# Reviewing an antibody Fv against a halobacterial winged helix protein

A tryptophan on a helix, neighboured by loops rich in acidic residues, marked the binding site on this target, a winged helix-turn-helix domain-containing protein from Halobacteria. All structures and binding outcomes here were computed rather than measured.

Target: MSSTKDSPNTEDSGAYAEDSALTQLLGNGPKVSIIAAFLADPDPEFDYNVTEIADLAGVSRNTVYRHLDDLVDIGVIQKTRESGGSPRYKLNEDNAAAKRMAQLEWDLIDVLYEEE

Starting Fv: VH: QVQLQQSDAELVKPGASVKISCKASGYTFKSNYIHWVKQKPEQGLEWIGYIRVYDGNTKYNEKFKGKATLTADKSSSTAYMQLNSLTSEDSAVYFCKMHNSKYWGQGTTLTVSS VL: DIVMTQSQKFMSTSLGNRVSVTCKASQNVYFGLAWFQQKPGQSPKTLIYSIDFRASGVPDRFTGSGSGTDFTLTINNVQSEDLAEYFCQQYNKFPQTFGGGTKLEIK

Modelled complex:
Amino acid sequence: MSSTKDSPNTEDSGAYAEDSALTQLLGNGPKVSIIAAFLADPDPEFDYNVTEIADLAGVSRNTVYRHLDDLVDIGVIQKTRESGGSPRYKLNEDNAAAKRMAQLEWDLIDVLYEEE
Amino acid sequence: QVQLQQSDAELVKPGASVKISCKASGYTFKSNYIHWVKQKPEQGLEWIGYIRVYDGNTKYNEKFKGKATLTADKSSSTAYMQLNSLTSEDSAVYFCKMHNSKYWGQGTTLTVSS
Amino acid sequence: DIVMTQSQKFMSTSLGNRVSVTCKASQNVYFGLAWFQQKPGQSPKTLIYSIDFRASGVPDRFTGSGSGTDFTLTINNVQSEDLAEYFCQQYNKFPQTFGGGTKLEIK
Repeated sequence: MSSTKDSPNTEDSGAYAEDSALTQLLGNGPKVSIIAAFLADPDPEFDYNVTEIADLAGVSRNTVYRHLDDLVDIGVIQKTRESGGSPRYKLNEDNAAAKRMAQLEWDLIDVLYEEE
Repeated sequence: QVQLQQSDAELVKPGASVKISCKASGYTFKSNYIHWVKQKPEQGLEWIGYIRVYDGNTKYNEKFKGKATLTADKSSSTAYMQLNSLTSEDSAVYFCKMHNSKYWGQGTTLTVSS
Repeated sequence: DIVMTQSQKFMSTSLGNRVSVTCKASQNVYFGLAWFQQKPGQSPKTLIYSIDFRASGVPDRFTGSGSGTDFTLTINNVQSEDLAEYFCQQYNKFPQTFGGGTKLEIK
């Protein structure tokens, strides 16, 4: 079945977050999409620069900058290093909320794809 | 409904290579991971690695680096695992599995026989 | 690597009984702990994830418990179809690792 919602031939070429379990439940607002991007690699030690987050989330780099401070302040995301003036970020595996958010993906997939 | 359909059993000679496929349906393939797991008869399970389908990024168990190569084709919704330089120690059932879910492939039996 | 140890290789019980399968991790695995059931010739079936969450379609008689390094799968009111091997898995840290399995027999 083809989907022809908003743009020609875009369903399979969209950002990672667009069809993630998290955005399917919570909508694809910018902050939710950014969080979904941080969950895109199951290795919690994997870090991302802003360009990689923007690509996975399907938002502009400016949008990532606007929301990143909040996520860092909450403690679910942490800055890991700065290399050549390019900061990198990862899921904060020492934060209980971050760990539970990573586990939430399983719950969502289980619910979204359960056979009746 | 989610399904992971693996390729048929293989009988191959030592030194050869084999490529096992895992065709996914019922979910958005590009926005998830495929894990691969090895099970030898009468033995436990070993995690081989995963592939992030979106961009092909992989992570391997150190034990399988150089032995296994994971790839994915978004257009056909199929993940692949290639096993190289086969020996009798590679004879096993291999499973693919959707990340963070209950969904497993049915398994592919590989027999490496001289 | 995190070693997952299931000290009981075999267990035997009777229909209707309660049985507990134990699993010990060599270090804290937080919530990254799952339990699987496997019957001969079949793929693993996920029973429990995140320590104590039942996967959809799994009977209520299966429960998970524990924390940190010590985990238990409890099967209440054992049925004949529960004849299987049971594995724990940690998926908190890479490489993911599995316990050696516990074969449940029903007298």

The prefixes H: and L: identify the binder's heavy and light chains, each numbered sequentially. Unprefixed residues belong to the target.

## 1. L:Y30G

L:Y30G removed a CDR-L1 tyrosine that rested against K99. The mutation was predicted to stabilize the complex and entered the running best. Glycine made no lasting contact, but elsewhere H:H99 gained a hydrogen bond to the A40 backbone. Removing the ring may have let the Fv settle differently.

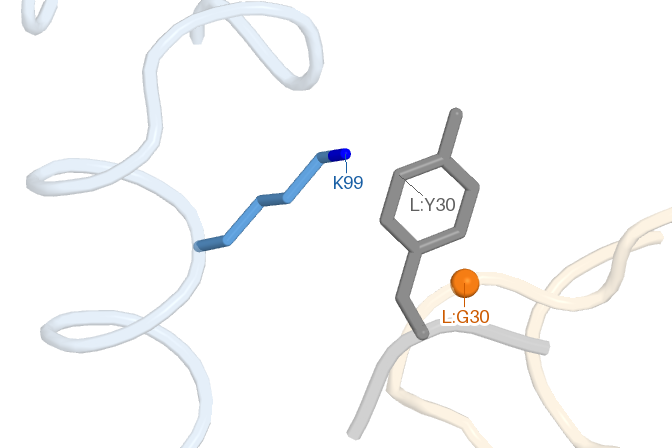
L:Y30G beside K99, with the old side chain gray, the new residue orange and the target blue. These views use one predicted model apiece and draw its polar contacts as dashes; the description keeps to bonds found in a majority of the models.

## 2. H:F29S/L:N92S

Serines replaced H:F29 in CDR-H1, which had no steady partner, and L:N92 in CDR-L3, which grazed P44. Predicted to stabilize the complex, both were kept. In a shifted pose, H:S29 brushed E18 and D19, while L:S92 hydrogen-bonded to E93. Small hydroxyl groups plausibly suited these acidic loops, though neither mutation was tested alone.

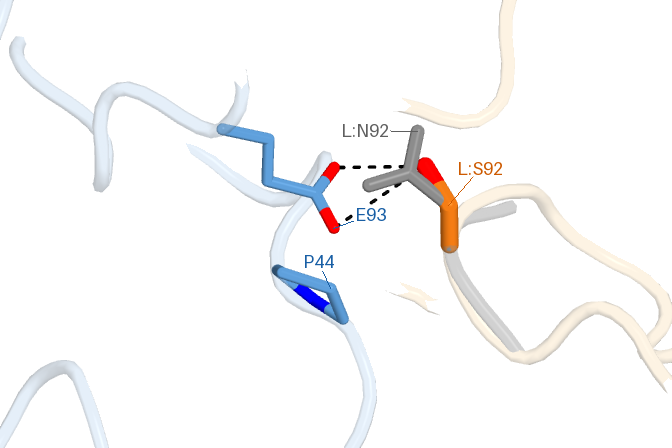
L:N92S near P44 and E93, with the old binder overlaid on the new pose.

## 3. H:H99Y/L:S50Q

This round enlarged H:H99 in CDR-H3, which lay against P42, and L:S50 in CDR-L2, which contacted Q103. The pair was predicted to destabilize the complex greatly and was dropped. The pose moved, H:Y99 met I109 instead of P42, and L:Q50 touched K99 and Q103. Either larger side chain might have forced the move.

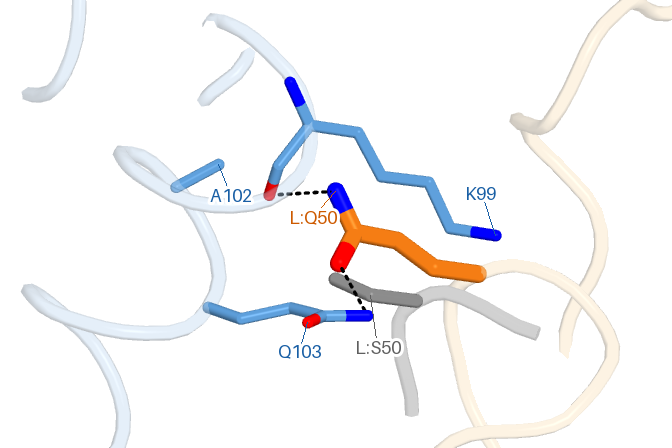
L:S50Q with K99, A102 and Q103.

## 4. H:Y50T/L:F31H

H:Y50 in CDR-H2 had touched P42 and hydrogen-bonded to K5 and D43, while L:F31 in CDR-L1 had covered E93, A98, K99 and A102. Replacing both was predicted to destabilize the complex, so the running best stood. In an altered pose, H:T50 scarcely reached P42, and L:H31 contacted D94 and K99. Lost nonpolar packing at either position was a likely cost.

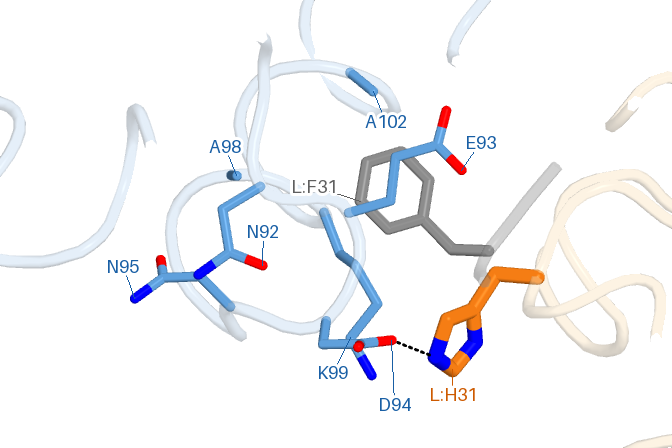
L:F31H among E93, D94, A98, K99 and A102.

## 5. H:Y33R

Arginine replaced the CDR-H1 tyrosine that sat against Y16 and P42 and hydrogen-bonded to Y16. A large predicted destabilization ruled it out. The complex could not be modelled with confidence, so no contacts explained the result. A flexible, charged chain may have been a poor substitute for a ring.

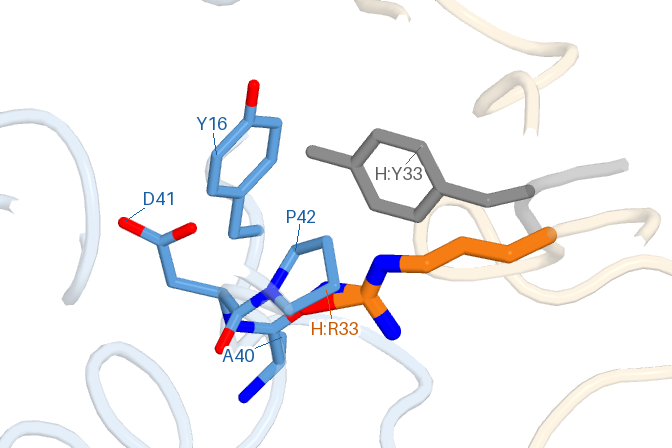
H:Y33R with Y16, A40, D41 and P42.

## 6. H:Y50N/L:F53L

H:Y50, the partner of K5, P42 and D43, became asparagine, and L:F53 in CDR-L2, lying against Q103 and D107, became leucine. Together they were predicted to destabilize the complex severely and were discarded. H:N50 only skimmed P42, and L:L53 retained just Q103. As with threonine, shorter reach at H:50 was a plausible but unisolated cause.

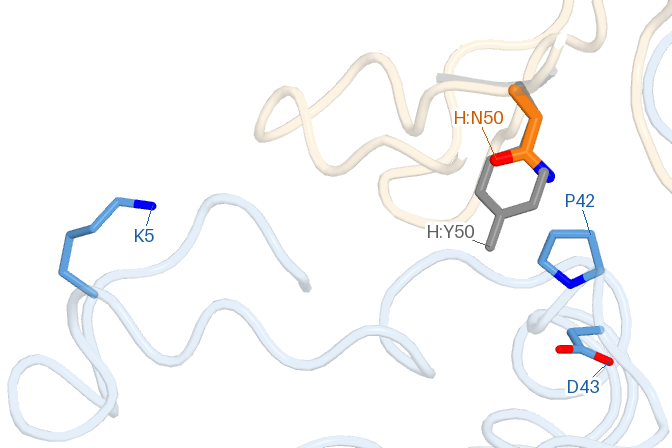
H:Y50N with K5, P42 and D43.

## 7. H:K102M/H:Y103A

In CDR-H3, H:K102 had touched D110 and formed a salt bridge with E114, while H:Y103 had leaned on Y113. The double mutation was predicted to destabilize the complex and was not kept. H:M102 turned to W106, and H:A103 had no steady partner. The new packing apparently did not repay the loss of a complementary charge and an aromatic contact.

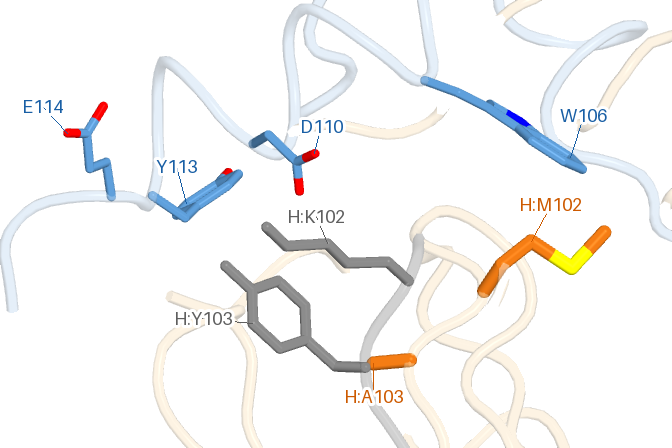
H:K102M/H:Y103A with W106, D110, Y113 and E114.

## 8. L:F94L

Leucine replaced a CDR-L3 phenylalanine that had only glancing contact with S3, D43 and E45. This was predicted to stabilize the complex and gave a new running best. L:L94 nestled against D43 and hydrogen-bonded to it through its own backbone. The smaller side chain probably let the loop approach more closely.

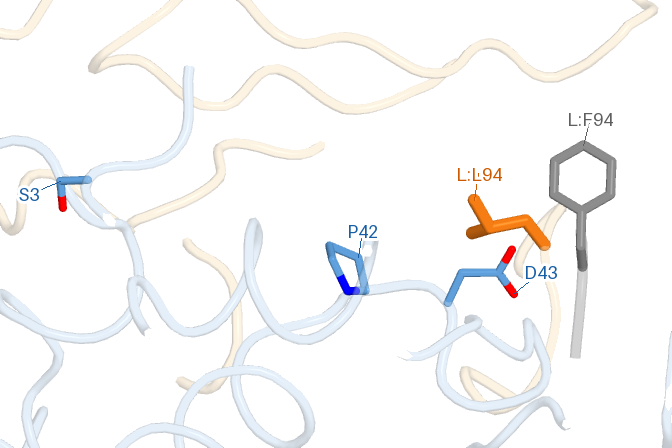
L:F94L with S3, P42 and D43.

## 9. H:H99N

H:H99, which hydrogen-bonded to the A40 backbone and rested on P42, became asparagine. That single change was predicted to destabilize the complex sharply, and histidine stayed. H:N99 held neither contact, and H:M98 and H:Y103 lost their packing with Y113. Asparagine, although polar, was probably too short to reach.

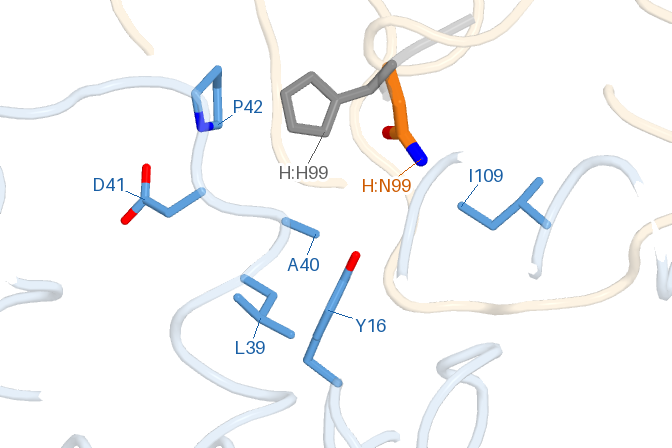
H:H99N with Y16, the L39 to P42 stretch and I109.

## 10. L:L94A

Alanine trimmed the leucine that lay against D43. Predicted stability was essentially unchanged, and the running best kept leucine. L:A94 preserved both the packing and the backbone hydrogen bond, suggesting that this contact needed little side-chain bulk.

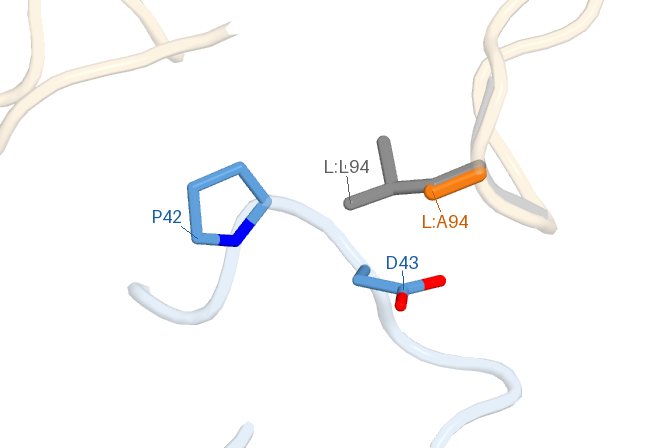
L:L94A with P42 and D43.

## 11. H:H99Q/L:L94V

Glutamine replaced H:H99 beside A40 and P42, and valine replaced L:L94 beside D43. The complex was predicted to be about as stable as before, so neither was adopted. Both residues reproduced their predecessors' contacts. Glutamine, one methylene longer than asparagine, could apparently place a hydrogen-bond donor where histidine had.

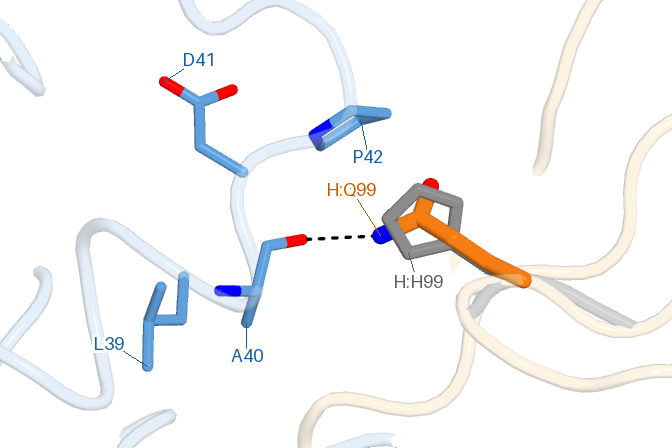
H:H99Q with L39, A40, D41 and P42.

## 12. L:S92G

Glycine replaced L:S92, which hydrogen-bonded to E93 and paired backbone to backbone with E45. The mutation was predicted to destabilize the complex and was rejected. L:G92 kept only faint contacts, and the bond from L:L94 to D43 also vanished. Losing the hydroxyl and adding flexibility likely loosened CDR-L3.

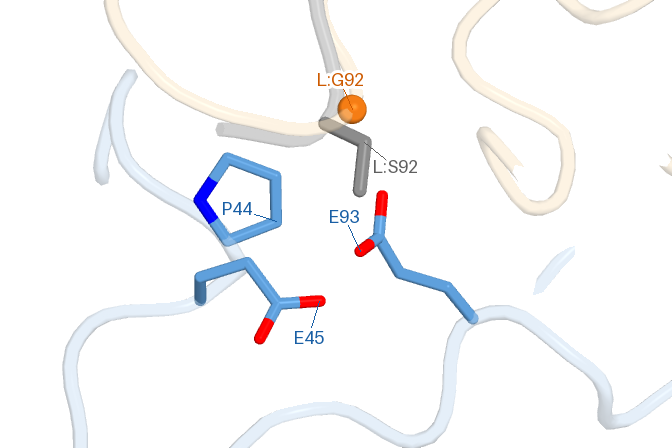
L:S92G with P44, E45 and E93.

## 13. H:S29Y

H:S29, by then hydrogen-bonded to the D19 backbone, became tyrosine. The predicted effect on stability was negligible, and serine remained. H:Y29 lay against D19 and S20, perhaps trading the hydrogen bond for packing of similar value.

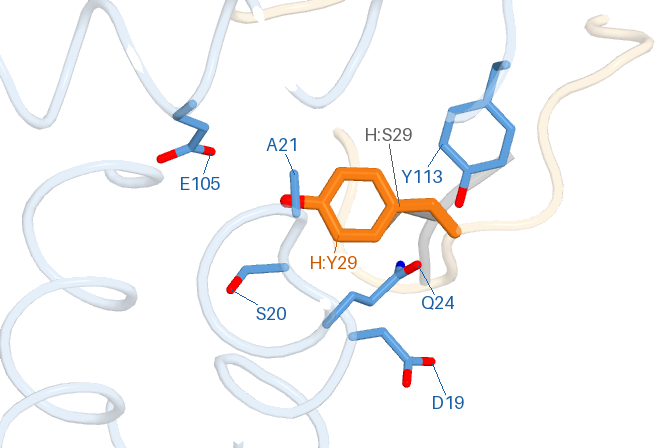
H:S29Y with nearby target residues including D19, S20 and A21.

## 14. H:G26L/H:Y33F

Both mutations fell in CDR-H1, where H:G26 grazed E116 and H:Y33 rested on A40 and P42. The pair was predicted to stabilize the complex and joined the running best. H:L26 reached Y113, while H:F33 kept A40 and P42 and added Y16. Extra nonpolar contact probably helped, but the two contributions could not be separated.

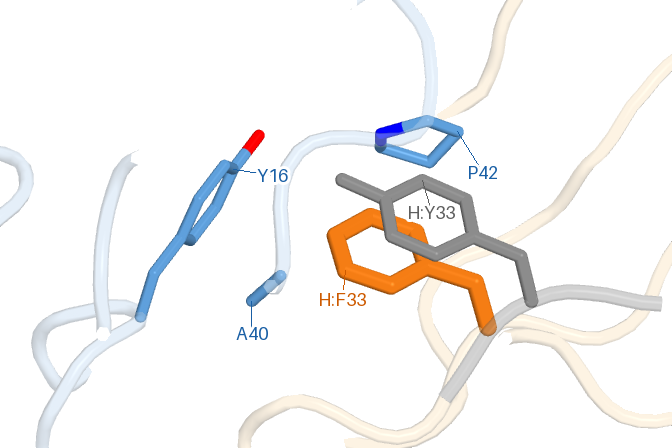
H:Y33F with Y16, A40 and P42.

## 15. H:N100K/L:D52W

H:N100 in CDR-H3 had touched E105 and hydrogen-bonded to the L39 backbone, while L:D52 in CDR-L2 had formed a salt bridge with K99. Their replacement was predicted to destabilize the complex strongly, leaving the running best intact. H:K100 kept the L39 bond, paired with E105 and touched W106, and L:W52 lay against K99 and R100. The lost K99 salt bridge, or crowding that cost L:T46 its W106 contact, may have outweighed these gains.

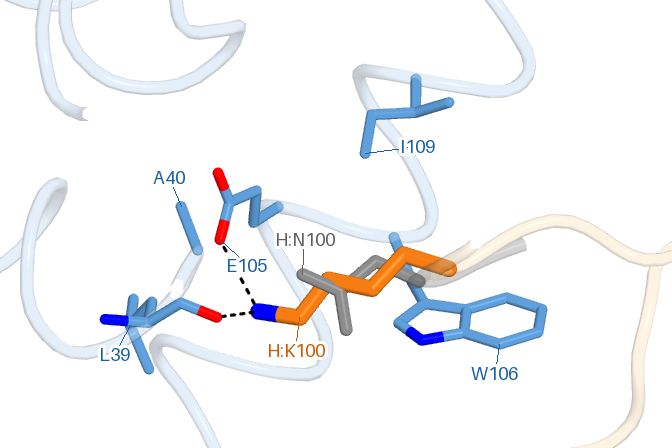
H:N100K with L39, A40, E105, W106 and I109.

## The resulting design

The overall best came from round 14 and carried H:G26L/H:F29S/H:Y33F/L:Y30G/L:N92S/L:F94L. Its complex was predicted to be far more stable than the starting one, with a confidently modelled interface.

Final Fv: VH: QVQLQQSDAELVKPGASVKISCKASLYTSKSNFIHWVKQKPEQGLEWIGYIRVYDGNTKYNEKFKGKATLTADKSSSTAYMQLNSLTSEDSAVYFCKMHNSKYWGQGTTLTVSS VL: DIVMTQSQKFMSTSLGNRVSVTCKASQNVGFGLAWFQQKPGQSPKTLIYSIDFRASGVPDRFTGSGSGTDFTLTINNVQSEDLAEYFCQQYSKLPQTFGGGTKLEIK

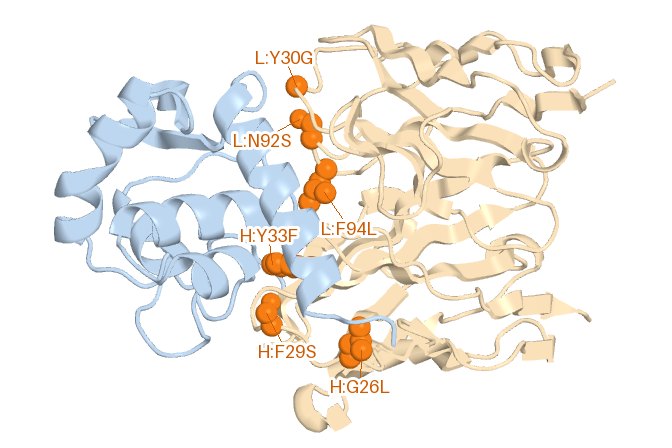
The final complex, with the target pale blue, the binder pale orange and the mutated side chains as orange spheres.

## What this target wanted from a binder

Around Y16, A40 and P42, the predictions favored aromatic rings at H:33 and H:50, and a hydrogen-bond donor with the reach of histidine or glutamine at H:99. Along D43, E45 and E93, they favored serine at L:92 and a modest aliphatic residue at L:94, where leucine, valine and alanine fared alike.

On and beside the helix bearing W106, the best model placed L:F31 against A98 and A102, L:D52 and L:F53 at K99, L:T46 and L:Y49 on W106, and H:L26 on Y113. H:K102 met the acidic tail. Support for these choices, and for H:Y50, came only from contacts or paired mutations.

Single mutations gave the clearest warnings: the predictions disfavored arginine at H:33, asparagine at H:99, glycine at L:92, and the original bulky rings at L:30 and L:94.